# Swapping side chains on a minibinder against a HEAT repeat protein

The target was a HEAT repeat protein from Zetaproteobacteria, or possibly one domain of it.

Target sequence: MVEEFANDEERTLFLLETLLNKNESLQLRDSAATYLGHHDSDKALKSLIECACNDHEDARLLTACGDAIAEIWDRNKNFDIDVVLAQVAIPAQLEIRGWINSK

Starting 92-residue minibinder: MEEILKEFERFLKYMEEFYEELKKDLSEEKIEEFFKELAEYVKLLEEIAPDIVDKVSPEALAIVVIRYLIRNVKDENDLYYIRKAYDEVFGR

The predicted pose of the binder on its target:
Amino acid sequence: MVEEFANDEERTLFLLETLLNKNESLQLRDSAATYLGHHDSDKALKSLIECACNDHEDARLLTACGDAIAEIWDRNKNFDIDVVLAQVAIPAQLEIRGWINSK
Amino acid sequence: MEEILKEFERFLKYMEEFYEELKKDLSEEKIEEFFKELAEYVKLLEEIAPDIVDKVSPEALAIVVIRYLIRNVKDENDLYYIRKAYDEVFGR
């Protein structure tokens, strides 16, 4: 699906919309989080954090958001991961802590 | 909460060491044994730390552990068995 877009900006916007659309399937939202983690877009990071902070989201999706946030952080190190850890829901926090302990 | 997070981090290291011993002769039976260890830990967490399990599903805890192991495995052959176990737990 995402491979059909003409450019990276359109792909990122589609993924952001998919991630934040609570009516989309868990499978599609999980995939959107995963692909967003492969990009260094500020919009991607902000959307992942927004989703990761919502305790009402499915815990599996929250772990996917945490994984994507950690991937972006590990590539760039241009934000304070402790600030993110303080605000995200527990499943995302556990995933990020697992990432940090891996390296 | 801090104590439970420290125990979870110790468990992640235990599962890595456990997997390092299993990978010397990986098989479907050893993947099932790995999966059983994960399930036993989730049951232990439900008994010891019900507050954390209320905020995290057992499936989400399993996903975190499996992703951790995927990140720490350096051999693509080992990734095949870890990915197969992941698919069996989560239907993928």
């Amino acid at each position: 699906m995402v491979e059909e877009f003409a450019n990276d900006e359109e792909r990122t916007l589609f993924l952001l919309e998919t991630l934040l659309n609570k009516n989309e399937s868990l499978q599609l939202r999980d995939s959107a989080a995963t692909y967003l983690g492969h990009h260094d877009s500020d919009k991607a990071l902000k959307s992942l954090i927004e989703c990761a902070c919502n305790d009402h989201e499915d815990a599996r999706l929250l772990t996917a958001c945490g994984d994507a946030i950690a991937e972006i952080w590990d590539r760039n190190k241009n934000f304070d991961i402790d600030v993110v850890l303080a605000q995200v829901a527990i499943p995302a926090q556990l995933e990020i802590r697992g990432w940090i302990n891996s390296k | 909460m801090e104590e439970i997070l420290k125990e979870f981090e110790r468990f992640l290291k235990y599962m890595e060491e456990f997997y390092e011993e299993l990978k010397k002769d990986l098989s479907e039976e050893k993947i099932e044994e790995f999966f059983k260890e994960l399930a036993e830990y989730v049951k232990l967490l439900e008994e010891i730390a019900p507050d954390i399990v209320d905020k995290v599903s057992p499936e989400a805890l399993a996903i975190v552990v499996i992703r951790y192991l995927i990140r720490n495995v350096k051999d693509e052959n080992d990734l095949y068995y870890i990915r197969k176990a992941y698919d069996e737990v989560f239907g993928r």

The site combined a nonpolar patch (target I90, P91 and L94) with charged groups (target R60, D67 and E95). The binder initially met it with helix 1, a loop and helix 3. All structures and outcomes here were computed, so every statement about binding is a prediction, not a measurement.

Each variant was made from the best design so far, the incumbent, and compared with it. Residues belong to the binder unless marked as the target's.

## I52L/A60R/L61I

Once I52L/A60R/L61I was made, the binder was predicted to grip far more loosely. Loop residue I52 had rested on target I90, while in helix 3, A60 met target A59 and L61 grazed target L94. The variant had no reliable pose. A long, positive arginine near target R60 may have brought crowding and repulsion.

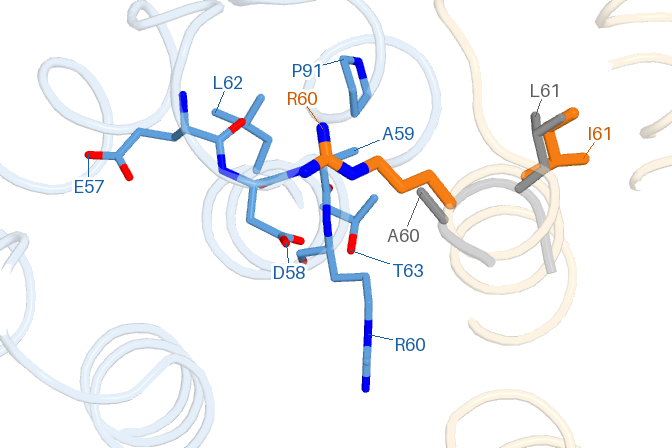
A60R/L61I overlaid on the incumbent's pose near target A59, R60 and P91, with old side chains gray, new ones orange and target residues blue. Each close-up shows one of several predicted models, with close polar atoms joined by dashes; the text goes by what most predictions agree on, which may be fewer bonds.

## V64A/R67Y

If tested, V64A/R67Y was expected to come out far behind the incumbent. In helix 3, V64 had nestled against target T63, L94 and E95, and R67 had hydrogen-bonded to target T63 and formed a salt bridge with target E95. Losing nonpolar bulk and a charge pair together could explain why no convincing complex emerged.

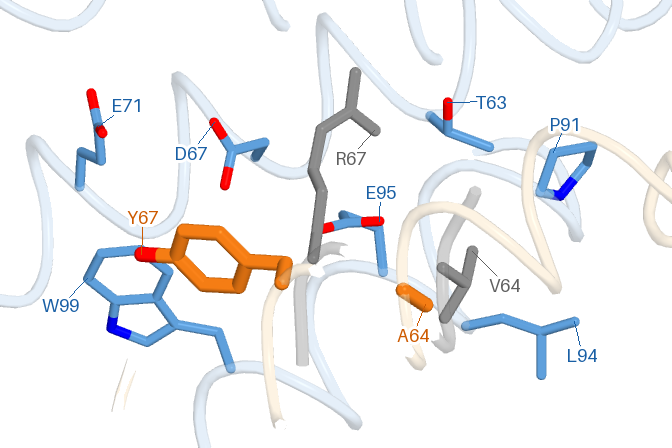
V64A/R67Y overlaid on the incumbent's pose near target T63, D67, L94 and E95.

## E9K/I52F

The E9K/I52F variant was modelled as binding much less tightly. E9 in helix 1 had hydrogen-bonded to target N101, and I52 had touched target I90. One swap reversed a charge and the other added a ring, but the uncertain placement left their effects unresolved.

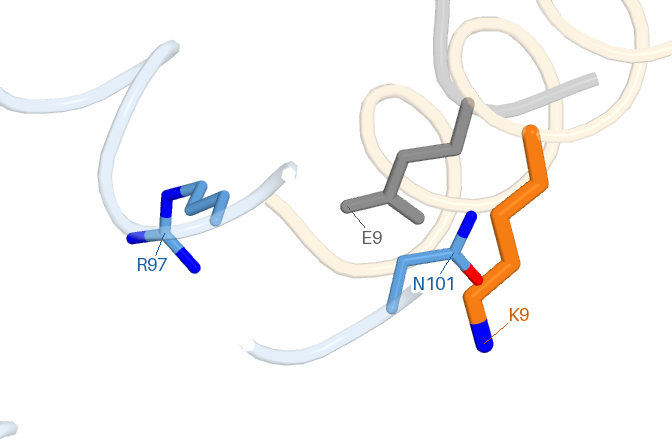
E9K beside target R97 and N101.

## L38M/V42F

Predicted affinity following L38M/V42F turned out higher. Neither helix 2 position made lasting contact with the target before or after, and V56 lost its contact with target L94, so the contacts did not explain the gain. The new side chains may have improved the binder's internal packing. Both swaps were carried forward.

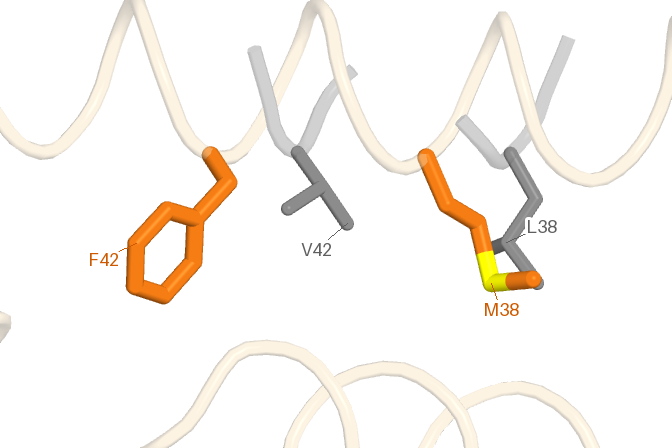
L38M/V42F, with no target residue close enough to draw.

## Y41H/I52L

For Y41H/I52L, the computed result was a large loss of binding. Y41 in helix 2 had no persistent target partner, and I52 only brushed target I90. These sparse contacts offered little explanation for the variant's failure to settle into a credible pose.

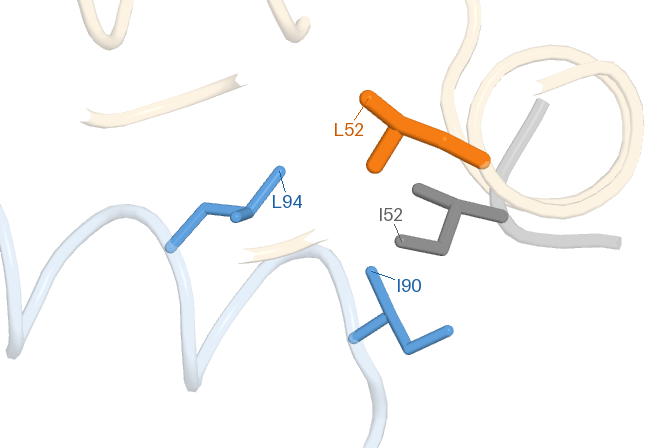
I52L beside target I90 and L94.

## V64T/R71M

With V64T/R71M, the complex was predicted to be far less stable. R71 in helix 3 had formed salt bridges with target D67 and E95, lain against target W99 and hydrogen-bonded to target S102. Methionine lacks that charge, while threonine put a hydroxyl where V64 had met target L94. Either could have contributed to the loss of a dependable pose.

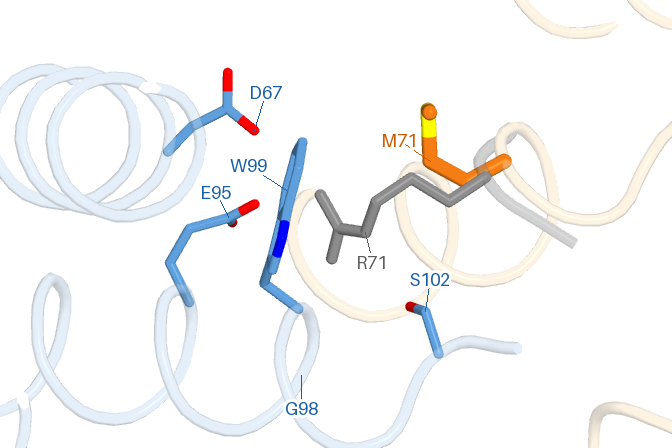
R71M overlaid on the incumbent's pose near target D67, E95, W99 and S102.

## E9Y/V56L

Once E9Y/V56L was made, the modelled grip became much looser. In the loop, L56 reached target I90, P91 and L94, where valine had met only target P91. However, the binder shifted: Y9 lacked the hydrogen bond to target N101, and L5, F8 and E59 left target R97, L94 and R60, respectively. New contacts, including some from I52, V53 and I63, apparently could not compensate.

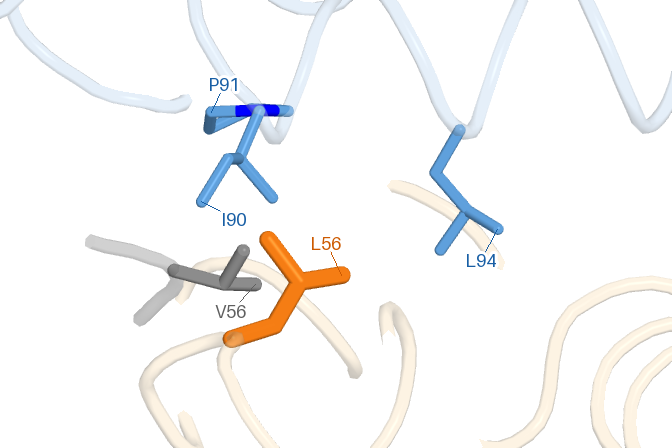
V56L beside target I90, P91 and L94.

## K55V/V89L

In a test, K55V/V89L was expected to trail the incumbent badly. Loop residue K55 had leaned on target I90, and V89 in helix 4 had shared a backbone hydrogen bond with target R60. The variant could not be placed reliably. Valine may have been too short to replace lysine's packing.

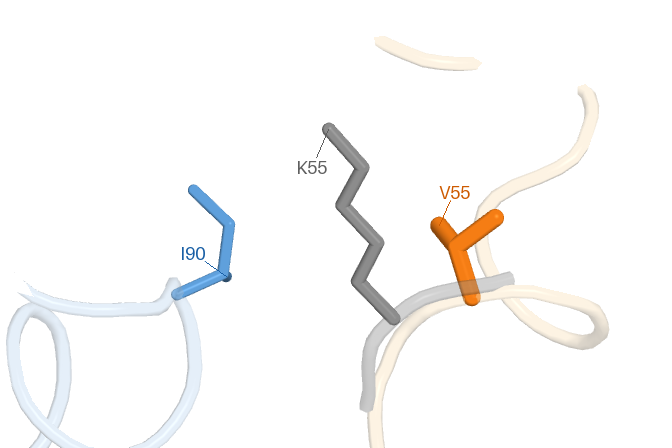
K55V overlaid on the incumbent's pose near target I90.

## E59W/Y68E/F90Y

The E59W/Y68E/F90Y variant was predicted to bind far less tightly. In helix 3, E59 had met target R60 and Y68 target G98, while F90 in helix 4 lay against target L26, D30 and R60. No trustworthy pose remained. Removing an acid beside target R60 was one plausible cause among these changes in size and polarity.

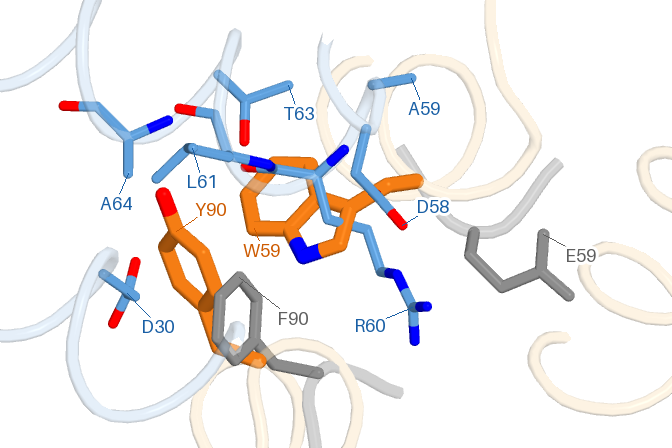
E59W/F90Y overlaid on the incumbent's pose near target D30, A59 and R60.

## I63F/N72D/F90L

Computed affinity rose following I63F/N72D/F90L. In helix 3, I63 had touched only target R60, whereas the broader F63 ring spread across target A59, R60 and T63. D72 gave up asparagine's contact with target S102, and L90 merely skimmed target R60.

The binder also shifted. L5, F8 and E9 in helix 1 lost packing, while Y41 in helix 2 settled against target G98 and S102 and hydrogen-bonded to the backbone of target G98. The ring's wider coverage may have helped, although no swap was tried alone. All three entered the incumbent.

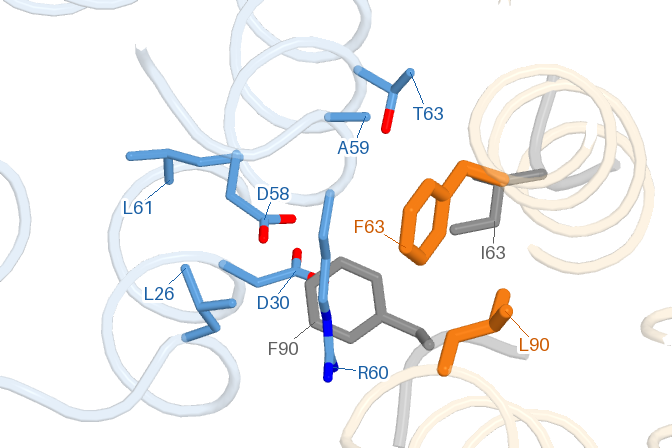
I63F/F90L near target L26, D30, A59, R60 and T63.

## L44Y/I52F

For L44Y/I52F, predicted binding fell far below the new incumbent's. L44 in helix 2 had touched target S102, and I52 had by now fitted against target I90, Q93 and L94. The aromatic replacements may have been too bulky, though there was no clear pose to confirm it.

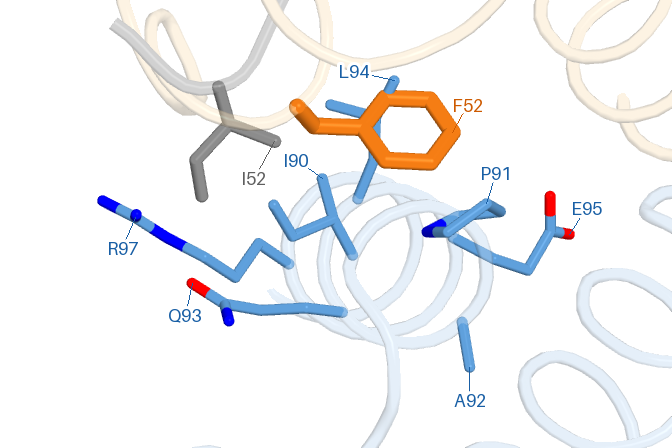
I52F overlaid on the incumbent's pose near target I90, Q93 and L94.

## V64A/R67L/R71E

With V64A/R67L/R71E, the modelled complex became much less stable. R67 had formed salt bridges with target D30 and D67, and R71 with target D67 and E95. The swaps removed both positive charges, introduced an acid facing acids, and shortened the side chain that had met target T63 and L94. Charge mismatch probably contributed to the absence of a convincing pose.

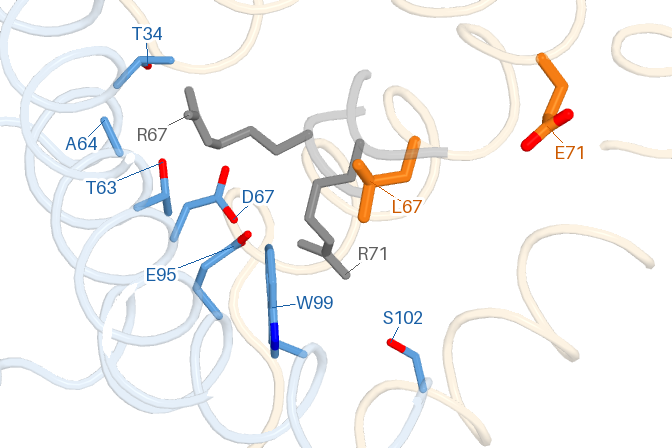
R67L/R71E overlaid on the incumbent's pose near target D67, E95 and W99.

## Y68F/L90F

Once Y68F/L90F was made, the binder was predicted to grip more tightly. Position 68 shed a hydroxyl and position 90 regained its original ring. Before and after, they only grazed target S102 and R60, respectively, and Y86 lost a hydrogen bond to target D30. The contacts thus left the gain unexplained, though better packing within the binder was possible. Both swaps were kept.

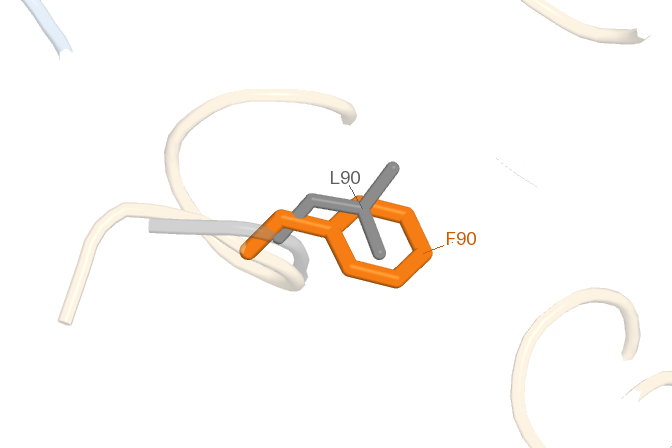
L90F, with no target residue close enough to draw.

## A49V/R67Y

If tested, A49V/R67Y was expected to finish far behind. Loop residue A49 had lightly touched target L94 and R97, while R67 paired with target D30 and D67 and hydrogen-bonded to target T34. As with the earlier R67Y variant, no reliable pose emerged, suggesting that tyrosine could not replace arginine among these acids.

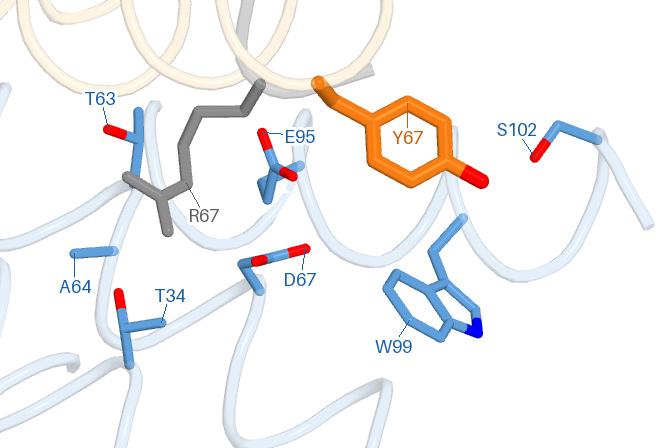
R67Y overlaid on the incumbent's pose near target T34, D67 and E95.

## V64Y/Y86E

The V64Y/Y86E variant was computed to bind much more weakly. V64 had rested on target L94, and Y86 in helix 4 on target R60. Glutamate might have paired with that arginine, but the binder found no convincing placement. Crowding at position 64 or loss of the ring at 86 may have outweighed any attraction.

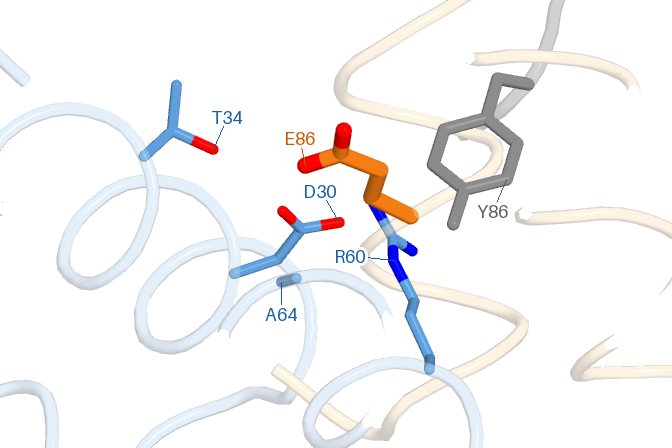
Y86E overlaid on the incumbent's pose near target D30 and R60.

## F63N/F90G

Predicted affinity following F63N/F90G dropped sharply. N63 kept contact with target R60 but lost target A59 and T63, and G90 only brushed target L26 and R60. Y41 also left target S102, although V64 gained target T63 and Y86 a backbone hydrogen bond with target R60. The result fitted a need for broad packing at position 63, but glycine could also have destabilized helix 4.

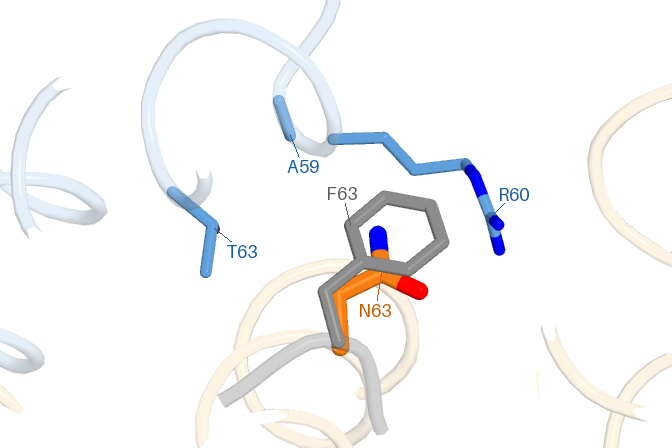
F63N beside target A59, R60 and T63.

## Y41H/I52L/D72N

For Y41H/I52L/D72N, the modelled result was a steep loss of binding. Y41 had hydrogen-bonded to the backbone of target G98, I52 had lain against target Q93, L94 and R97, and D72 had no regular partner. The new pose was uncertain. Histidine's shorter reach or leucine's different branching may have mattered, though this pair had also fared badly before those contacts formed.

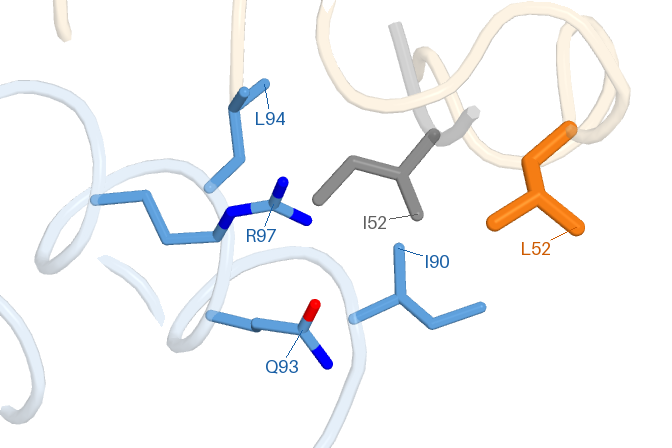
I52L overlaid on the incumbent's pose near target Q93, L94 and R97.

## A49S/G91S

With A49S/G91S, the complex was expected to be far less stable. Both loop positions had made only glancing contacts, A49 with target L94 and R97, and G91 with target R60. These did not explain the lack of a dependable pose. Serine may have disturbed the shape of either loop.

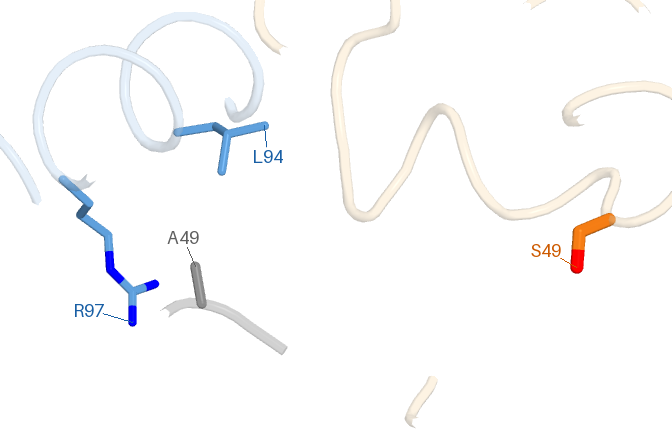
A49S overlaid on the incumbent's pose near target L94 and R97.

## The final design: L38M/V42F/I63F/Y68F/N72D

The best design was the incumbent left by Y68F/L90F. It was predicted to bind far better than the start, with a confidently modelled interface.

Final sequence: MEEILKEFERFLKYMEEFYEELKKDLSEEKIEEFFKEMAEYFKLLEEIAPDIVDKVSPEALAFVVIRFLIRDVKDENDLYYIRKAYDEVFGR

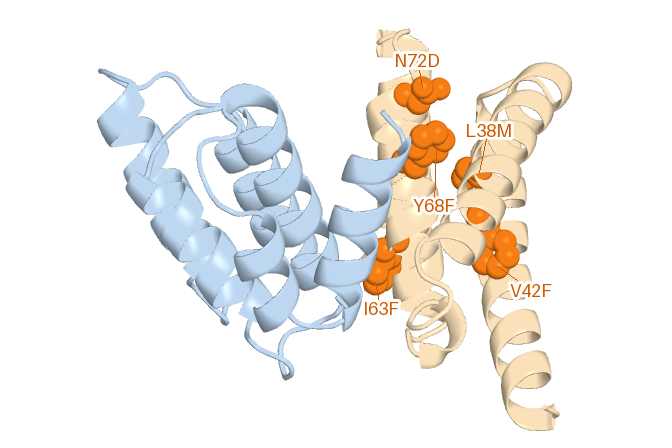
The whole final complex, with the target pale blue, the binder pale orange and side chains that differ from the start as orange spheres.

## What this target wants from a binder

The predictions favored long, positive side chains at positions 67 and 71, where arginines faced target D30, D67 and E95. Around target R60, they favored aromatic packing from F63 and Y86, alongside a salt bridge from D87.

Target L94 was surrounded by aliphatic side chains: L45, I52, V53, V56 and V64. Helix 2 extended the interface, with Y41 bonding to the backbone of target G98, L44 meeting target S102, and I48 meeting target R97 and N101. Nonpolar M38, F42, F68 and F90 accompanied predicted gains despite little or no target contact.

Because swaps always came in groups, individual causes remained inferences. The predictions argued against removing either arginine, replacing I52 with leucine or phenylalanine, shortening Y41 to histidine, trading the ring at 63 or 86 for a smaller polar group, or making V64 smaller, more polar or much larger.